# Designing a minibinder for a DUF1844 domain-containing protein

Our target is a DUF1844 domain-containing protein from a candidate division Zixibacteria bacterium.

Target sequence: MAEEGKEQNISSLYLGLVMSLEASAMQSMGKMMNPLTGKTEKNLQQAQMTIDMLDMIEKKTTGNLTPDEEKLTKRILYQLRMNYLDEINAEKASKAEHKQEESTTAKEDTKKDDKSAEKESPDNPQNQ

Starting binder: SDDDDLIYVLAKIFVDLGEYFRRQLRRRRRRGDDDNDRDFFQQYFIAFGDVFYFLAKIVGDDEVEKDYEEYAKFYEEIFGS

In silico complex, binder last:
């Protein structure tokens, strides 16, 4: 019946870290209000970075977590990945609508219709 | 043992994250739209620093304390003077 006081302290610290990262990822996906700014904003790049940080932590802590810690970490990552995919899919749908509208307004102004656009691979440094 | 391995693993992760934040903040500062990103990364930098400090204090290991000091220097370089 060895005392596990040190293990409990480290476990609480780990759980706090994981839950803080979860909250930040949810804030970056617009699922929670940012308590410091009072705003809800989407920044999917920041959400991905936070999820990547959690993924790295899970992988580097493998074999060093209790079963409950490991289960919680995997559950949080799964939920964050699902939410992230939903946001990415919603962004793709919005871009498809803009592409359709842009194609409708972009008339054929070119002197010739080239069917093989591959030869003109756009390495032109447009304003990208 | 398990606790010793996790302690050293976490210390290395924190140092690597500090370097990552430093690199990201330099890139975003050059774009002129880094105020929101600066607050976002600064909050993590501080939060990880608080966790790292408590880890170093609880463990009392010289190697962990040196890693914490390196992390704190990254923060000072970005947000100090």
């Amino acid at each position: 019946m060895a005392e596990e006081g040190k293990e409990q302290n480290i476990s609480s610290l780990y759980l706090g870290l994981v839950m803080s990262l979860e909250a930040s990822a949810m804030q970056s996906m617009g699922k929670m209000m940012n308590p410091l700014t009072g705003k809800t904003e989407k920044n999917l790049q920041q959400a991905q970075m936070t999820i990547d940080m959690l993924d790295m932590i899970e992988k580097k802590t493998t074999g060093n977590l209790t079963p409950d810690e490991e289960k919680l970490t995997k559950r949080i990552l799964y939920q964050l990945r699902m939410n992230y995919l939903d946001e990415i899919n919603a962004e793709k749908a919005s871009k498809a609508e803009h592409k359709q509208e842009e194609s409708t307004t972009a008339k054929e102004d070119t002197k010739k219709d080239d069917k093989s656009a591959e030869k003109e691979s756009p390495d032109n440094p447009q304003n990208q | 043992s398990d606790d010793d391995d996790l302690i050293y693993v976490l210390a290395k992760i924190f140092v690597d994250l500090g370097e990552y934040f430093r690199r990201q903040l330099r890139r975003r500062r050059r774009r002129g739209d880094d105020d929101n990103d600066r607050d976002f990364f600064q909050q993590y930098f501080i939060a990880f620093g608080d966790v790292f400090y408590f880890l170093a204090k609880i463990v009392g290991d010289d190697e962990v304390e040196k890693d914490y000091e390196e992390y704190a220097k990254f923060y000072e370089e970005i947000f100090g003077s």

Every structure and binding outcome here comes from computation, not from measurement.

## L17H/F48E/L55R

We begin with three nonpolar binder residues. L17 rests on the target's M56, F48 on its L17, L21 and M53, and L55 grazes its L13. The mutant is predicted to bind far worse than the start, with no reliable pose. Polar and charged groups probably suit this greasy surface poorly, though we cannot divide the blame.

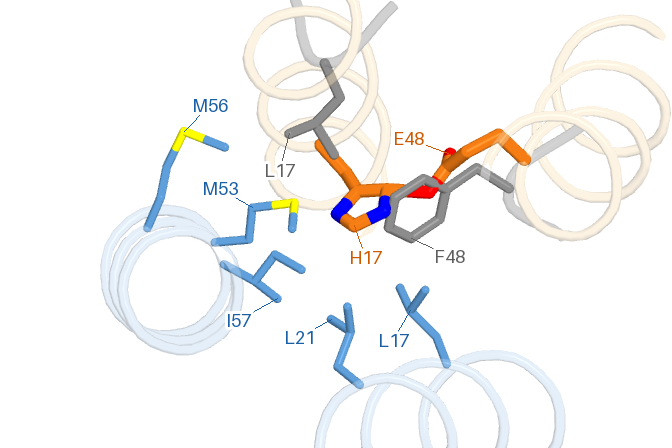
L17H and F48E on the earlier pose near target L17, L21, M53 and M56, with old side chains gray, new ones orange and target residues blue. In every panel, a dashed line is a polar contact in that particular model; the text counts only contacts that most of the models share.

## D37Y/F40H/F54I

In the binder's second helix, D37 brushes target Q46, F40 lies against it, and F54 meets target L13. These mutations come out behind in the prediction, and the placement becomes uncertain. Losing the broad phenylalanine faces may be responsible, but so may the added tyrosine.

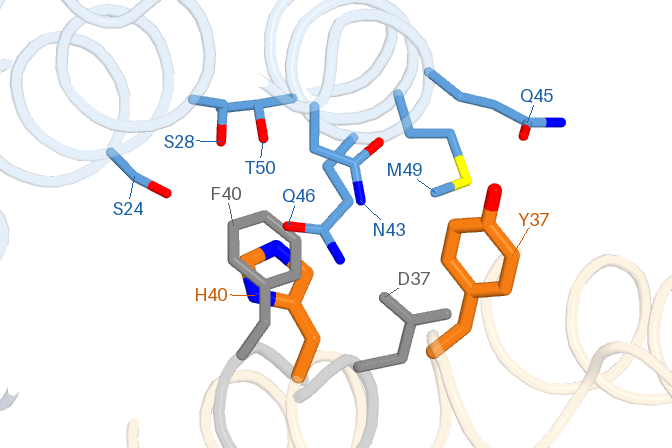
F40H and D37Y beside target Q45, Q46 and M49.

## D3A/F40G/F54A

Binder D3 touches the target's I10 and the like-charged E7, while F40 and F54 cover its Q46 and L13. Trimming all three is predicted to weaken binding greatly. No dependable pose emerges, and the missing rings plausibly outweigh any relief from charge repulsion.

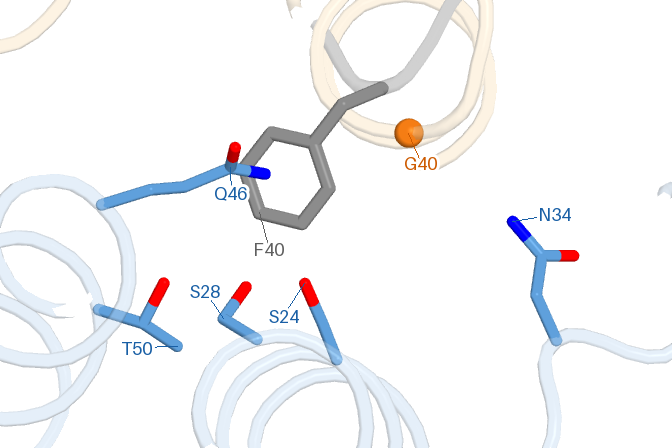
F40G near target S24, Q46 and T50.

## I13Q/R28M/F40K

In the binder, I13 leans on target K60, R28 has no steady partner, and F40 meets target Q46. This mutant falls far behind in the prediction. Its pose is unresolved, but I suspect the cost lies in making two nonpolar contacts polar.

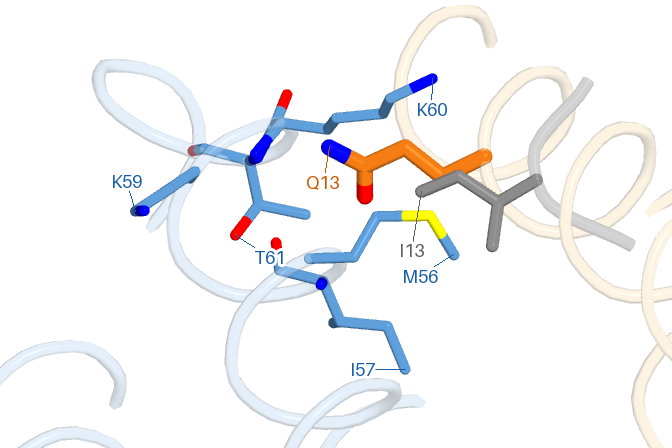
I13Q on the earlier pose, near target M56, I57 and K60.

## F41Q

Now we change only F41, which sits in the binder's second helix against target M49. Predicted binding is much weaker, and the binder finds no convincing position. Here we can assign the effect: glutamine apparently cannot replace an aromatic ring against methionine.

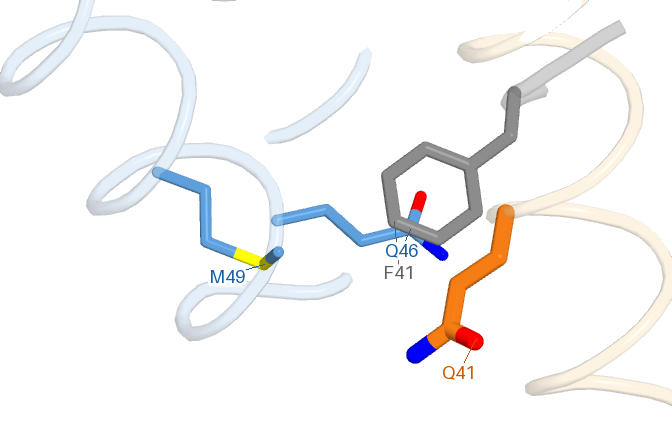
F41Q beside target Q46 and M49.

## L6M/V9T/F48N/F54S

Binder L6 contacts the target's T61 and L65, and V9 skims its K60. F48 covers its L17, L21 and M53, and F54 its L13. The combination is predicted to bind far more weakly, again without a trustworthy pose. Exchanging two rings for small polar groups is a likely cause.

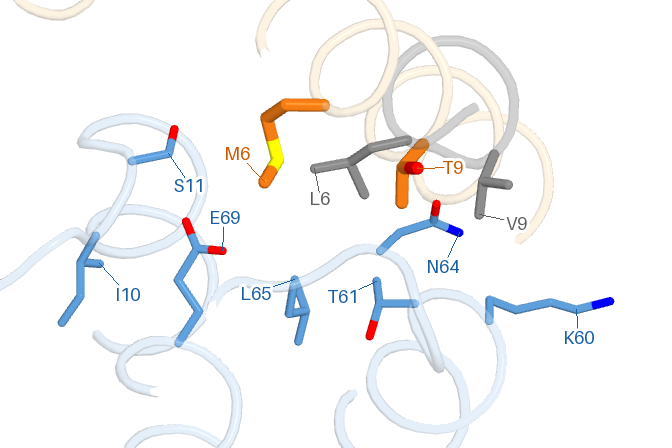
L6M and V9T near target K60, T61 and L65.

## Q24L/N36Y/Y44L

Binder Q24 and N36 make no lasting contacts, whereas Y44 packs against target L21 and S24 and hydrogen-bonds to that serine. The prediction puts this mutant well behind, with no settled pose. Leucine offers neither ring nor hydroxyl, which may explain the loss. Our running best is still the start.

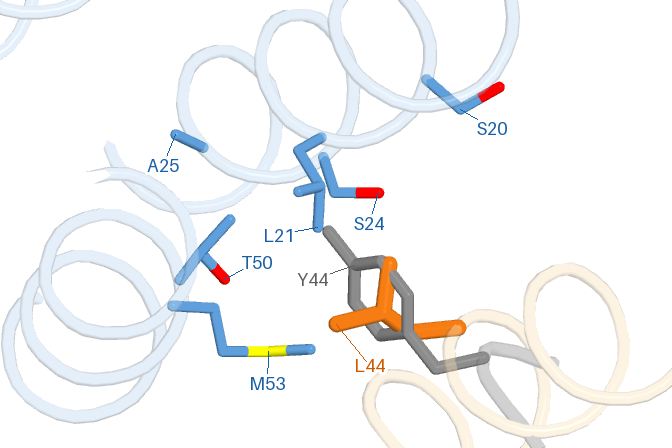
Y44L among target L21, S24, T50 and M53.

## D37M

We return to binder D37, which only just reaches target Q46. Methionine here is predicted to strengthen binding greatly, and this becomes the running best. M37 lies across target Q45, Q46 and M49, probably because a long, flexible, uncharged chain can cover surface that aspartate cannot. Elsewhere, binder L6 and I58 gain target I10, while F48 loses target M53.

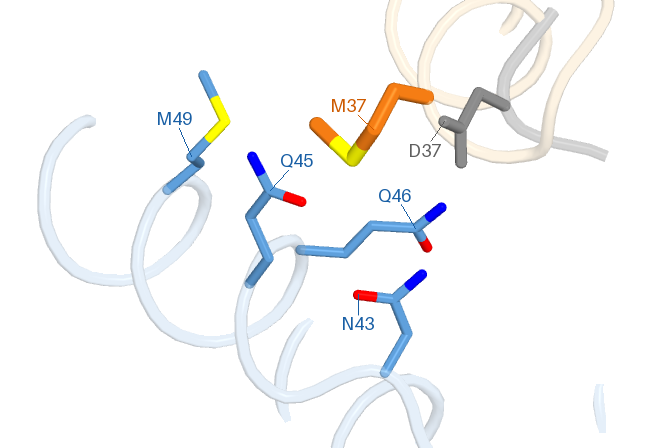
D37M beside target Q45, Q46 and M49.

## V9I/M37I/V59T

Binder V9 now rests on target T61, M37 spans the target's Q45, Q46 and M49, and V59 grazes its K6 and I10. The mutant is predicted to bind worse, so we set it aside. I9 adds target N64, I37 keeps methionine's partners, and T59 skims only K6. These contacts leave the decline unexplained, although branched isoleucine may fit less comfortably at 37.

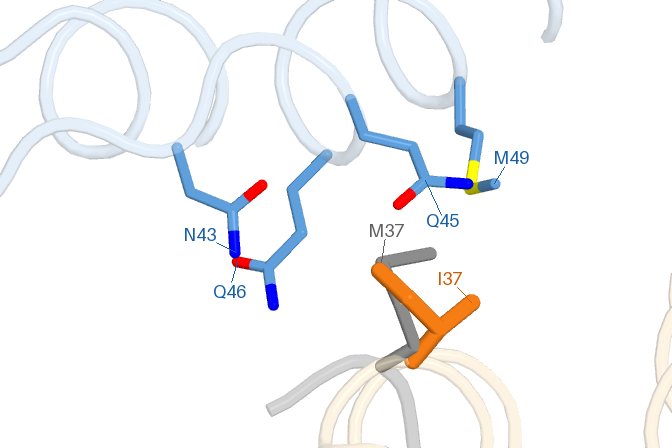
M37I beside target Q45, Q46 and M49.

## V51L

Binder V51, in the second helix, touches target L13. Lengthening it is predicted to weaken binding. Leucine reaches target L17 as well, but binder M37 loses target Q45 and F40 loses target M53. Perhaps the extra bulk nudges the helix out of place.

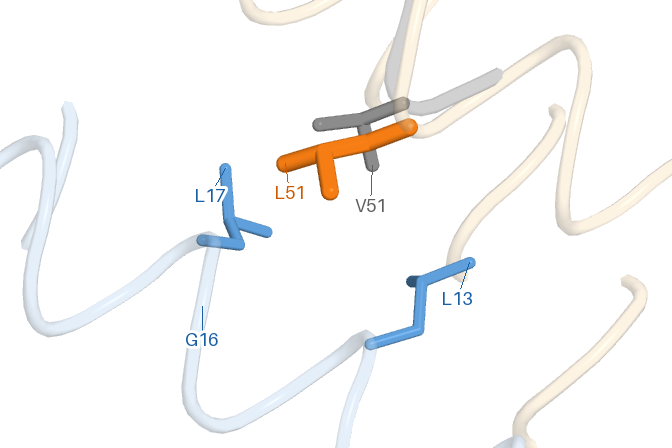
V51L near target L13, G16 and L17.

## D4Y

Near the binder's N-terminus, D4 has no regular target partner. With tyrosine, predicted binding is essentially unchanged, and we keep aspartate. The ring merely brushes target E3, presumably burying too little to matter.

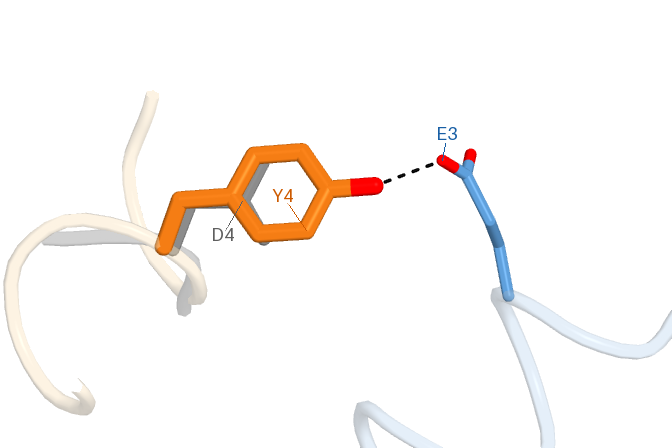
D4Y near target E3.

## D2R/V9I/A47E

Binder D2 and A47 lack steady contacts, and V9 sits on target T61. This mutant comes out ahead in the prediction and becomes the running best. R2 forms a salt bridge with target E69 and touches target N64, which I9 also reaches, while E47 has no stable partner. Since V9I also appeared in a losing mutant, the new charge pair is the more tempting explanation, though it is not isolated.

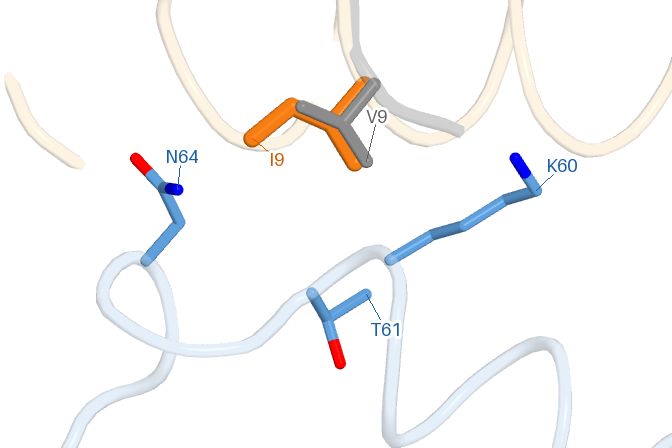
V9I near target K60, T61 and N64.

## R28L/V51L/Y68F

Binder R28 now grazes target Q45 and M49, V51 meets target L13, and Y68, in the third helix, has no steady contact. Predicted binding weakens sharply, so nothing is kept. L28 and F68 find no partners, L51 again adds target L17, and binder L10 loses target I10. V51L hurt alone and probably contributes, but the contacts do not explain the larger drop.

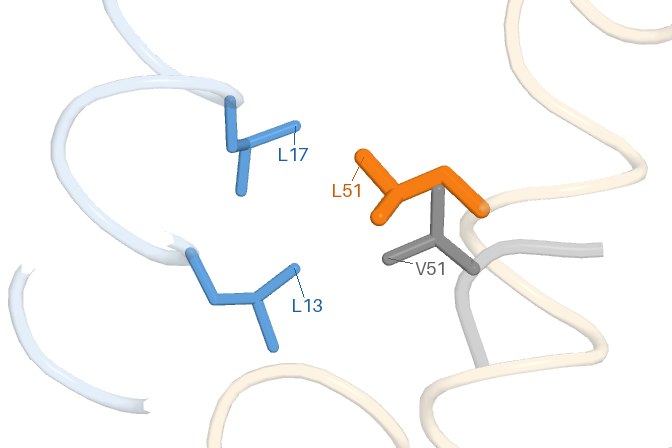
V51L beside target L13 and L17.

## D3A/Q43N/K57E/K66R

Binder D3 lies against target I10, while Q43, K57 and K66 have no consistent target contacts. The mutant is predicted to bind more tightly, and we carry all four mutations forward. A3 touches target K6, the other three remain unengaged, and binder R2 gains a salt bridge with target E7. Removing a nearby negative charge may help that pairing. If so, the earlier D3A mutant probably suffered from its lost phenylalanines.

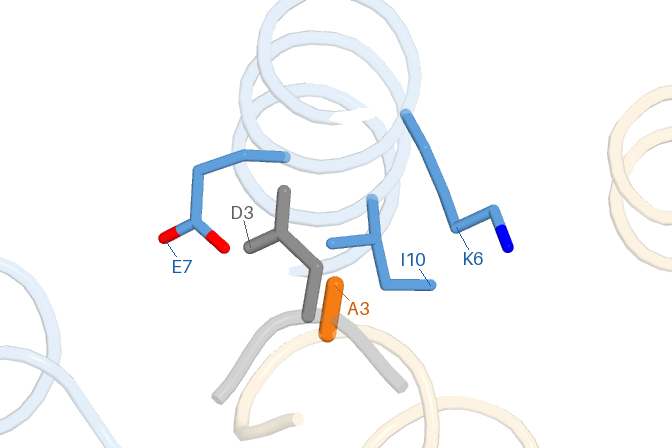
D3A near target K6, E7 and I10.

## I7A

In the binder's first helix, I7 presses on target K6 and I10. Alanine is predicted to bind better, giving us a new running best. A7 hardly reaches I10, but binder A3 and I58 pick it up, and I58 adds target L13. Binder R2, L10 and F54 lose packing on target N64, I10 and L13, respectively. Less bulk may let the helices settle more favorably.

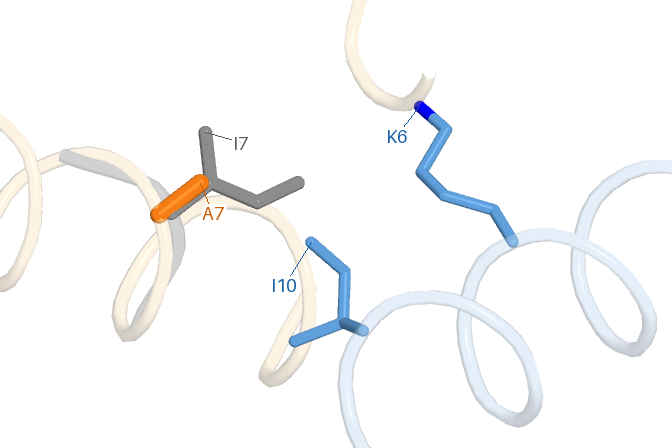
I7A beside target K6 and I10.

## R2L/A3E/F14H

Binder R2 pairs with the target's E7 and E69 and hydrogen-bonds to its N64 backbone. A3 touches the target's K6 and I10, and F14 its L17. These mutations are predicted to weaken binding severely, leaving no credible pose. Lost salt bridges, an acid near E7 and a more polar ring could all contribute.

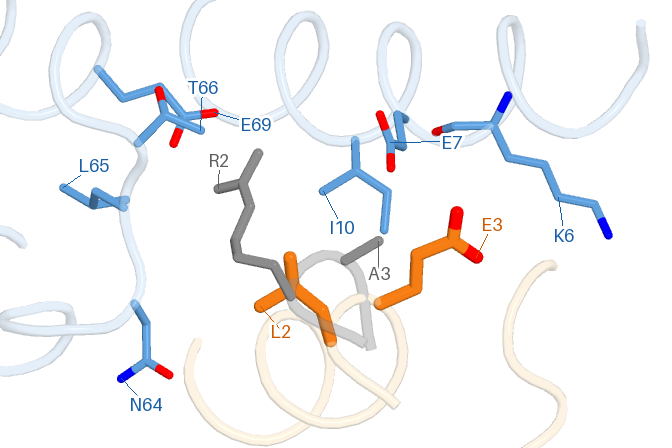
R2L and A3E near target K6, E7, I10, N64 and E69.

## What this target wants from a binder

The overall best is the I7A mutant, which carries D2R/D3A/I7A/V9I/D37M/Q43N/A47E/K57E/K66R and is predicted to bind far better than the start.

Final binder: SRADDLAYILAKIFVDLGEYFRRQLRRRRRRGDDDNMRDFFQNYFIEFGDVFYFLAEIVGDDEVERDYEEYAKFYEEIFGS

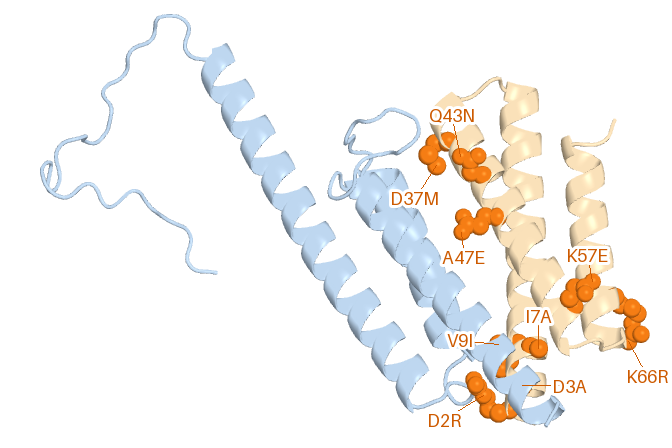
The final complex, with the target pale blue, the binder pale orange and side chains that differ from the start as orange spheres.

The predictions favor a broad nonpolar face. Binder F14 and F48 cover target L17, while M37, F40 and F41 gather around target M49. Binder Y44 packs on target L21 and M53 and hydrogen-bonds to target S24 and T50. Aliphatic side chains complete the face, with binder L6 and I9 on target T61, I13 and L17 on target M56, and V51, L55 and I58 on target L13. Single mutations support methionine over aspartate at 37 and phenylalanine over glutamine at 41; most other preferences rest on combined mutations or modelled contacts.

At the binder's N-terminus, the predictions favor arginine at 2, facing target E7 and E69, and small side chains at 3 and 7. They argue against making the nonpolar face polar, stripping its rings, or placing an acid at 3. They also discourage extra bulk at 7 and 51, where a larger side chain touches more of the target yet is predicted to bind worse.